The target was a PTS EIIA type-2 domain-containing protein from the Klebsiella/Raoultella group, possibly a single domain of it.

Target sequence: MFGEVGNLLYRHGFVESTYLSALISREENNPTAMQLERIGVAIPHVDVEHIKEEKLVVVTCPEGIEFKQAEDPDEVMSVQVIFFLLLKEKDAHIDFLMKMIGLFRQTDKMDAILKASSPSVVKTLLEEVIN

Starting minibinder sequence: HFVFIREFKHKRRKYSKRIRALLEHAFDVLFKLMSAIFRVRRALNDDDDDDEDARARDKRLLDSLAEKAERLAANALAAVKNADDDDDDDDDD

Folding the sequences together gives this model.
């Protein structure tokens, strides 16, 4: 999954050639997955030097993808909604992450993101929170 | 599976070095707190504890803690925004 997303982002010119390896390494060393009320989420990100264009990339996978758990990396968990953070400034990371604390508590909204039938539905749900 | 890509179109903030470090530490603490709250809450759902009243009370406590963590994150961000607006960017030549 990381390979597929990394290649897509590289072909679009959004990330440096070093992005994929940095993404894998950072998630391995600092896992970001958290089990919410009904779904698992992850927020994989890299240091800003790997980013060309600032994007929020949301990938949904109802069947789940295995991630190491952030609080207990010896445990693995199933993640259904993945937020890839492509940010060029560390201050933007902190702003987004602070707002995500509120979003993660809204269980119905997280379910709606997973069940969204189109990207425009996801955009609308996220604009209510991160703007 | 689908992939949604969105531009980040919000104003870029400049924090002082000390405030940035504080916010990063505050986020780390809040993220770990939220993760622990959800983990304990799910453990209560899987537990074969016979005392349903105690389990419901513990879940309400965990919900209250999660709400406080969200409010602290919002308040910290708002407080830093107000301070940076007053003390913004006067280190010019």
């Amino acid at each position: 999954m990381f390979g597929e997303v990394g290649n897509l982002l590289y072909r679009h010119g959004f990330v440096e050639s070093t992005y994929l390896s940095a993404l894998i390494s950072r998630e391995e060393n600092n896992p970001t997955a958290m089990q919410l009320e009904r779904i698992g989420v992850a927020i994989p990100h890299v240091d800003v030097e790997h980013i060309k264009e600032e994007k929020l990339v949301v990938v949904t996978c109802p069947e789940g993808i295995e991630f190491k758990q952030a609080e207990d990396p010896d445990e693995v968990m199933s993640v259904q909604v993945i937020f890839f953070l492509l940010l060029k400034e560390k201050d933007a990371h902190i702003d987004f992450l602070m707002k995500m604390i509120g979003l993660f508590r809204q269980t119905d909204k997280m379910d709606a993101i997973l069940k969204a039938s189109s990207p425009s539905v996801v955009k609308t749900l996220l604009e209510e929170v991160i703007n | 599976h689908f992939v949604f890509i969105r531009e980040f179109k919000h104003k870029r903030r400049k924090y002082s070095k000390r405030i940035r470090a504080l916010l990063e530490h505050a986020f780390d603490v809040l993220f770990k707190l939220m993760s622990a709250i959800f983990r304990v809450r799910r453990a209560l759902n899987d537990d074969d504890d016979d005392d349903e009243d105690a389990r419901a009370r513990d879940k309400r406590l965990l919900d209250s803690l999660a709400e406080k963590a969200e409010r602290l994150a919002a308040n910290a961000l708002a407080a830093v925004k107000n301070a940076d607006d007053d003390d913004d960017d006067d280190d010019d030549d």

All structures and binding outcomes described here were predicted by computation, not measured.

The first step tried asparagine in place of the binder's loop residue Arg12, and predicted binding held steady. Neither version could be placed reliably on the target, so there were no contacts to compare, and the starting design remained the running best.

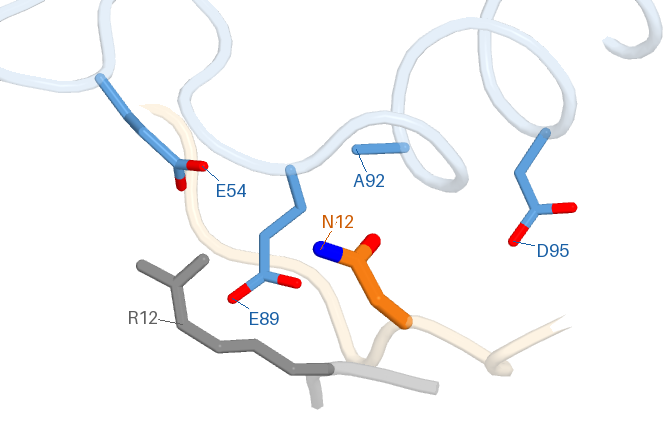
Asparagine (orange) in place of Arg12 (gray), with target Glu54, Glu89, Ala92 and Asp95 in blue. Each close-up shows one of several predicted models, with close polar atoms joined by dashes; the text follows the consensus of the predictions, so the two can differ.

Against the running best, the variant with glutamate in place of Arg41 was predicted to bind more tightly. A well-defined complex emerged, in which Glu41, on the binder's first helix, formed a salt bridge with target Arg105. The charge reversal had probably turned a repulsion between two arginines into an attraction, and it was carried forward.

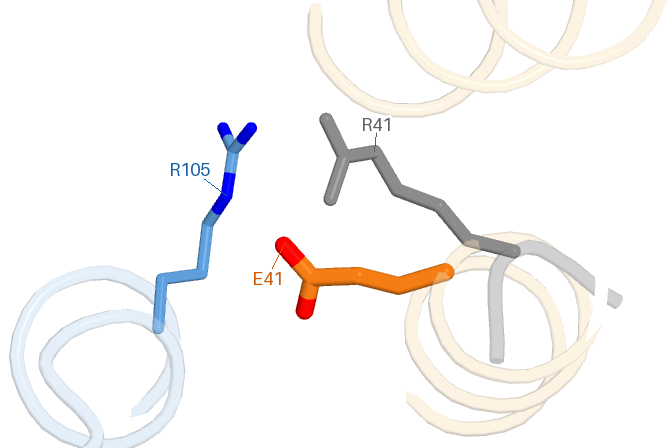
Glutamate in place of Arg41 beside target Arg105, with the old binder superimposed on the new pose.

For tyrosine in place of Arg39 together with isoleucine in place of Val80, the prediction was, in a word, worse. Tyr39 lay against target Gln69 and Glu71 but could not keep the arginine's salt bridge to Glu71. On the second helix, Ile80 lost the valine's faint contact with target Asp91. The missing charge pair was a plausible cause, though the mutations were not separated.

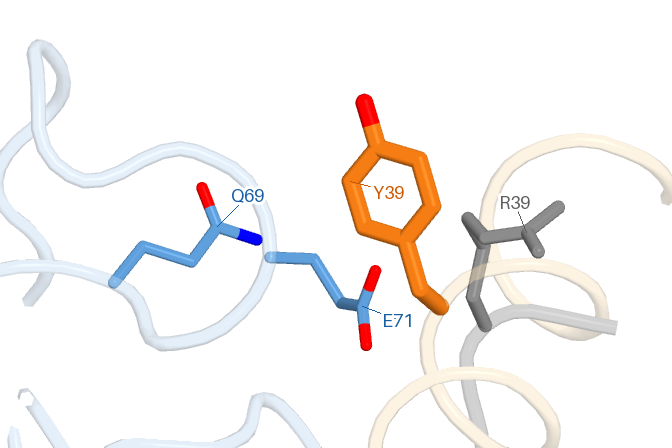
Tyrosine in place of Arg39, with target Gln69 and Glu71.

Leucine was tried in place of Ala36, and modelled binding dropped. The alanine's backbone had been hydrogen-bonded to target Glu71, whereas the variant had no dependable pose. A larger side chain may have crowded this part of the first helix.

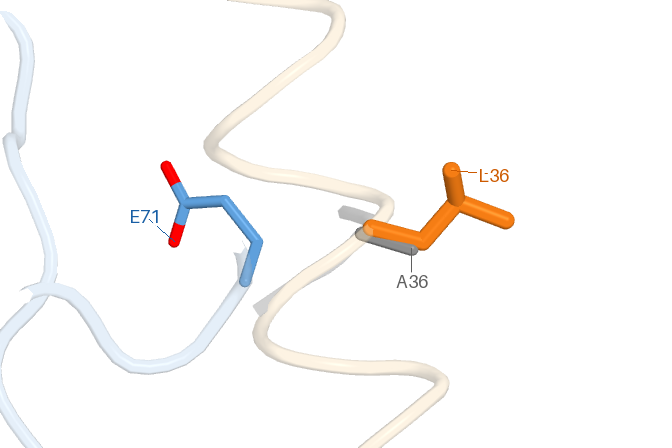
Leucine in place of Ala36, with target Glu71.

A variant with leucine in place of Phe4, proline in place of Glu24 and phenylalanine in place of Glu41 was predicted to bind far more weakly than the running best, and could not be placed with confidence. Phe4, on the binder's strand, had paired through its backbone with target Val58 and packed against Val122, Lys123 and Leu126. The glutamates had formed salt bridges with target Lys90 and Arg105, respectively. Removing both bridges and putting proline within a helix could each have contributed.

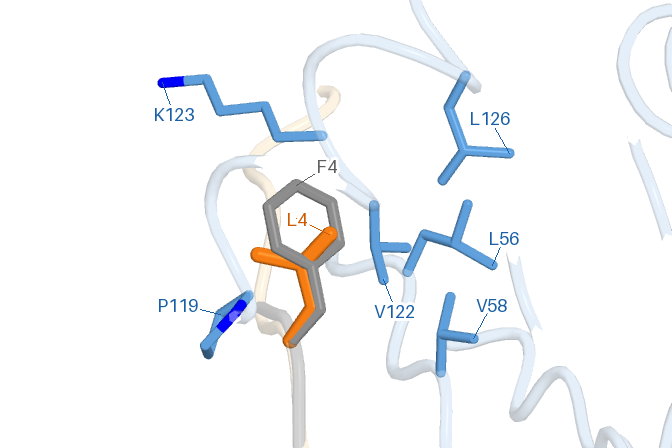
Leucine in place of Phe4, with target Val58, Val122, Lys123 and Leu126.

Leucine in place of Arg20, combined with tryptophan in place of Leu77, was computed to be far worse. Arg20 had made no lasting contact, while Leu77 had rested on target Asp91 and Ile94. The defined pose disappeared, perhaps because tryptophan was too bulky there, although a role for Leu20 could not be excluded.

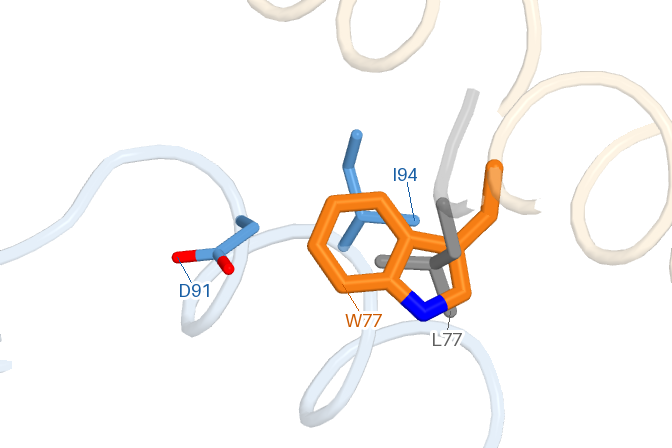
Tryptophan in place of Leu77, with target Asp91 and Ile94.

The next step tried proline in place of Asp28 and aspartate in place of Glu70, and predicted binding fell. Asp28 had formed a salt bridge with target Arg26, and Glu70 had packed against target Met98. No reliable pose remained. Proline, which removes both the charge and a helical backbone hydrogen bond, was the likelier but unproven cause.

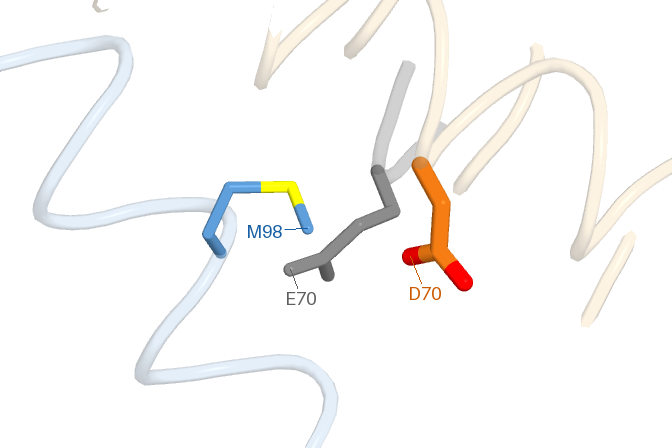
Aspartate in place of Glu70, with target Met98.

Compared with the running best, the variant with tryptophan in place of Phe31 was expected to bind more weakly. The phenyl ring, on the first helix, had sat among target Thr32, Met34, Ile43 and Leu97. With tryptophan the placement became uncertain, suggesting that this largely nonpolar pocket had little room to spare.

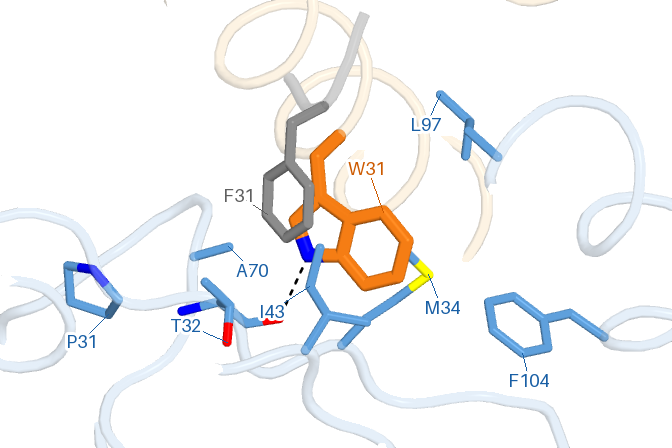
Tryptophan in place of Phe31, with target Thr32, Met34, Ile43 and Leu97.

For histidine in place of Phe2 with leucine in place of Arg6, the predicted verdict was better. His2 traded packing on target Pro119 for contact with Ser117 and a backbone hydrogen bond to Thr60. Leu6 kept the backbone pairing with target Leu56 and, although it gave up a hydrogen bond to Asn131, packed against Leu56, Lys123 and Leu126. Longer strand pairing and added nonpolar contact could both have helped, and the two mutations entered the running best together.

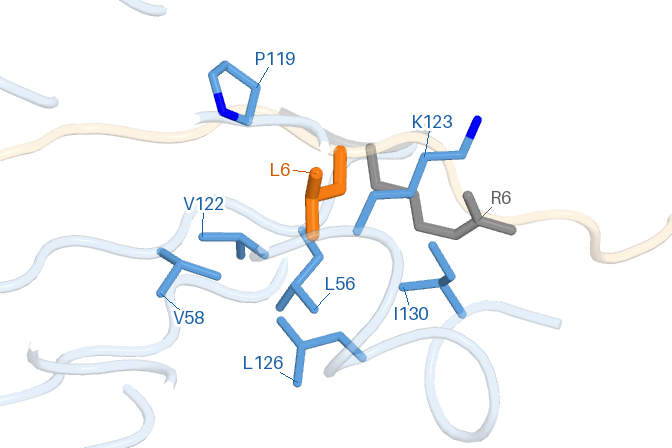
Leucine in place of Arg6, with target Leu56, Lys123 and Leu126.

Methionine was tried in place of Phe38, and modelled binding rose. It touched the same target residues as the ring had: Met34, Leu36, Ile101, Phe104 and Arg105. Nearby, binder Ile37 gained contact with target Ile101, and binder Met34 exchanged target Met100 for Leu97, while two hydrogen bonds to target Glu71 were lost. The flexible side chain may have let the helix settle more comfortably on this hydrophobic patch, and it was retained.

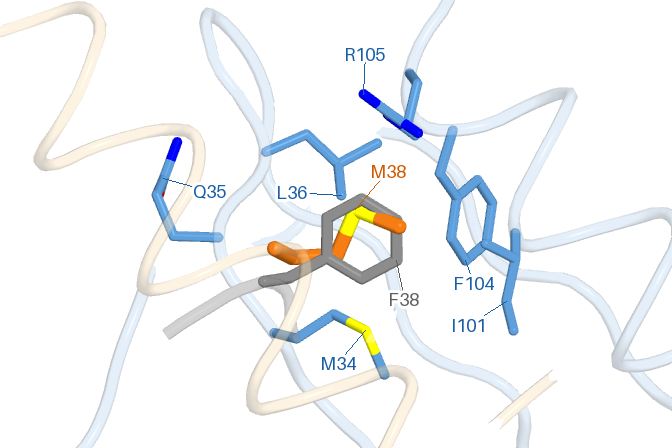
Methionine in place of Phe38, with target Met34, Leu36, Ile101, Phe104 and Arg105.

The variant with aspartate in place of Phe31 was predicted to bind far more weakly than the running best. The ring's packing on target Thr32, Met34, Ile43 and Leu97 gave way to an unresolved pose. Burying a charge among nonpolar groups is costly, and together with the tryptophan result this suggested that the pocket selected for both size and hydrophobicity.

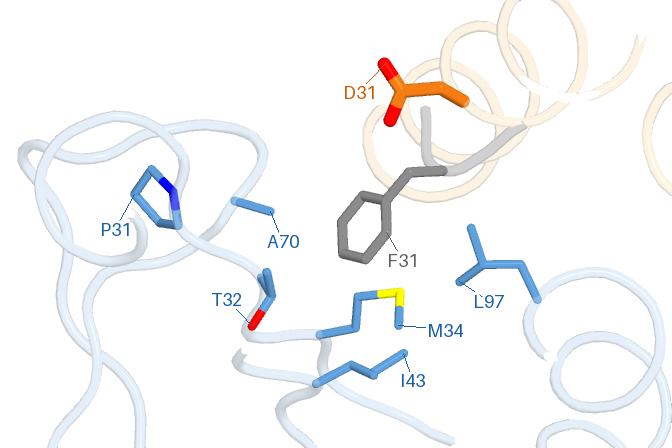
Aspartate in place of Phe31, with target Thr32, Met34, Ile43 and Leu97.

Valine in place of each of Phe4, Phe8 and Ser35 was, by prediction, better. Val4 kept the backbone bond to target Val58 and packed on Pro119, Val122 and Lys123, while neighboring His2 gained hydrogen bonds to target Thr60 and Ala116. Val8 touched less than the ring had, retaining target Lys55, Leu56 and Leu87. Val35 added target Met34 to the serine's contact with Glu71. Valine suits strands, and smaller side chains may have let this one seat more closely, but no single mutation could be credited. All three were carried forward.

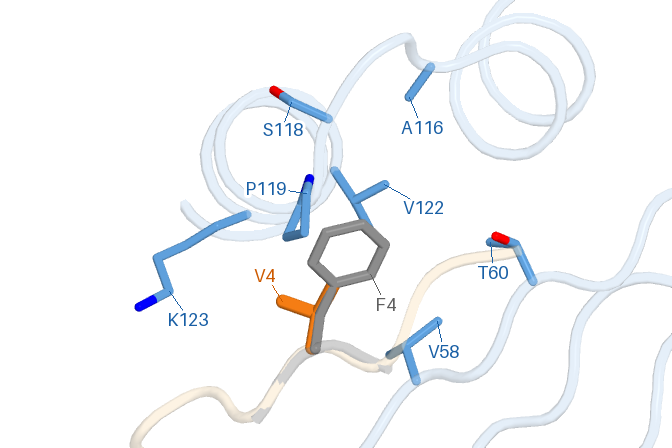
Valine in place of Phe4, with target Val58, Pro119, Val122 and Lys123.

Histidine in place of Phe27 was tried with lysine in place of Leu77, and computed binding held steady. His27 kept target His45, His93 and Leu97 but lost Lys90, and Lys77 let go of target Asp91 and Ile94. The leucine's packing therefore seemed dispensable in this setting. The running best was unchanged.

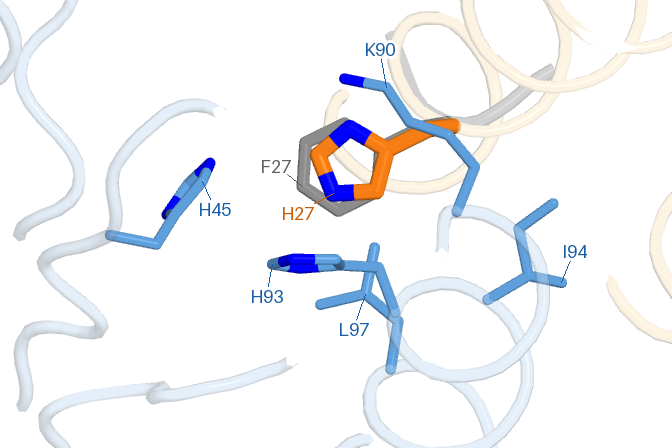
Histidine in place of Phe27, with target His45, Lys90, His93 and Leu97.

With histidine in place of Phe27 alone, the variant and the running best were predicted to bind about equally. The imidazole reached all four of the phenyl ring's target partners, His45, Lys90, His93 and Leu97. This partly polar site apparently accepted either flat ring, and phenylalanine stayed.

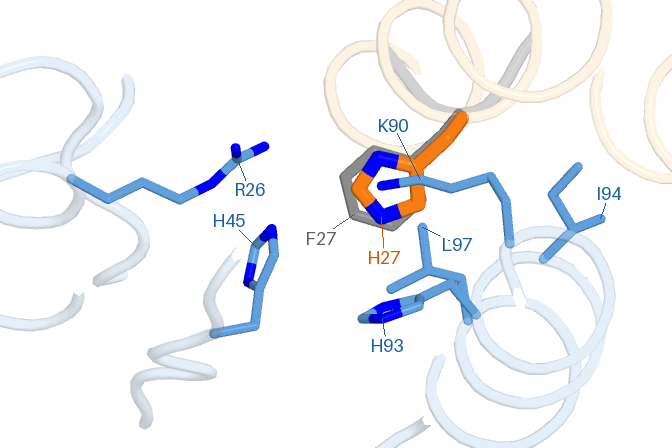
Histidine in place of Phe27 as a single mutation, with target His45, Lys90, His93 and Leu97.

Lysine in place of Arg39 was, in the model, neutral and was not adopted. It preserved the salt bridge to target Glu71. Set beside the earlier tyrosine variant, this suggested that positive charge mattered more than the group carrying it.

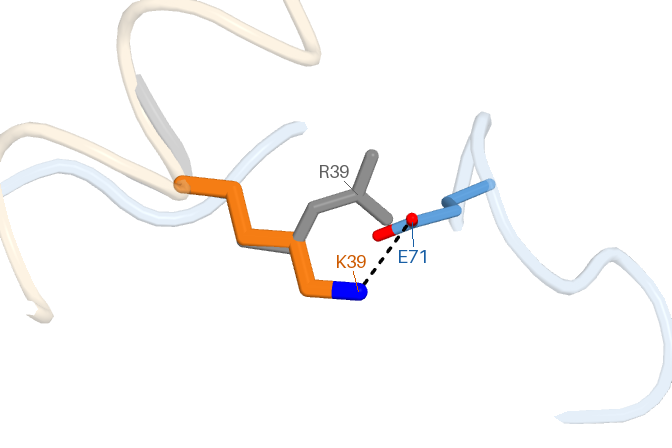
Lysine in place of Arg39, with target Glu71.

Asparagine was tried in place of Asp93, and predicted binding stayed level. Neither residue, at the tip of the binder's acidic tail, made persistent contact with the target, and the running best stood.

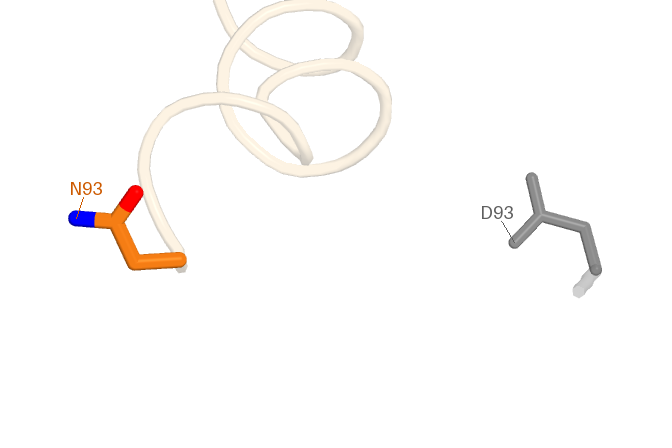
Asparagine in place of Asp93, with the old binder superimposed on the new pose and no target residue near enough to draw.

A variant with methionine in place of Val3, alanine in place of Asn45 and serine in place of Ala73 was predicted to bind about as well as the running best. Met3 added target Val57 to the existing contact with Val59, Ala45 still touched target Glu37 but lost the hydrogen bond, and Ser73 stayed against target Met98. The effects may have been small or offsetting, and none of the mutations was kept.

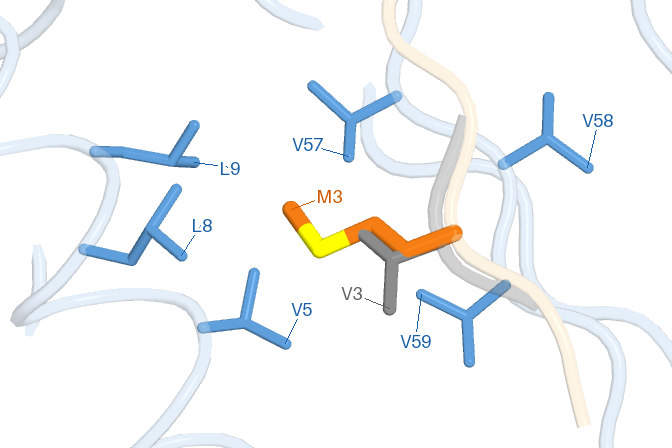
Methionine in place of Val3, with target Val57 and Val59.

The best design overall was the one completed by the three valines. It carried His2, Val4, Leu6, Val8, Val35, Met38 and Glu41, had a confidently modelled interface, and was predicted to bind far better than the start.

Final sequence: HHVVILEVKHKRRKYSKRIRALLEHAFDVLFKLMVAIMRVERALNDDDDDDEDARARDKRLLDSLAEKAERLAANALAAVKNADDDDDDDDDD

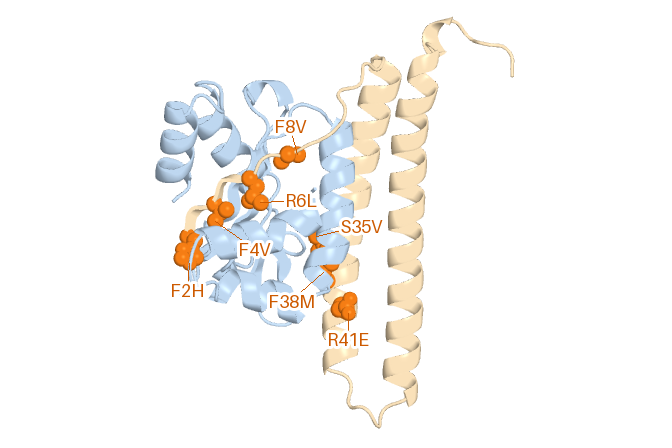
The final complex, with the target in pale blue, the binder in pale orange and side chains that differ from the start as orange spheres.

Taken together, the predictions favored a binder that engaged this target with both a strand and a helix. Binder positions 2, 4 and 6 paired through the backbone with target Thr60, Val58 and Leu56. In the combinations tested, this segment did best with histidine at 2 and compact aliphatic residues at 4, 6 and 8.

Along the first helix, the predictions favored a phenylalanine-sized nonpolar ring at 31 near target Ile43, and methionine at 38 against target Ile101 and Phe104, with binder Leu30 and Met34 covering the adjoining hydrophobic surface. Either phenylalanine or histidine served at 27. Complementary charges flanked this packing: glutamate at 41 for target Arg105 and, less certainly, arginine or lysine at 39 for target Glu71. The predictions disfavored a positive charge at 41, extra bulk at 31 or 36, and an acidic residue at 31. Prolines in the first helix and tryptophan at 77 also looked best avoided, although they were tested only alongside other mutations.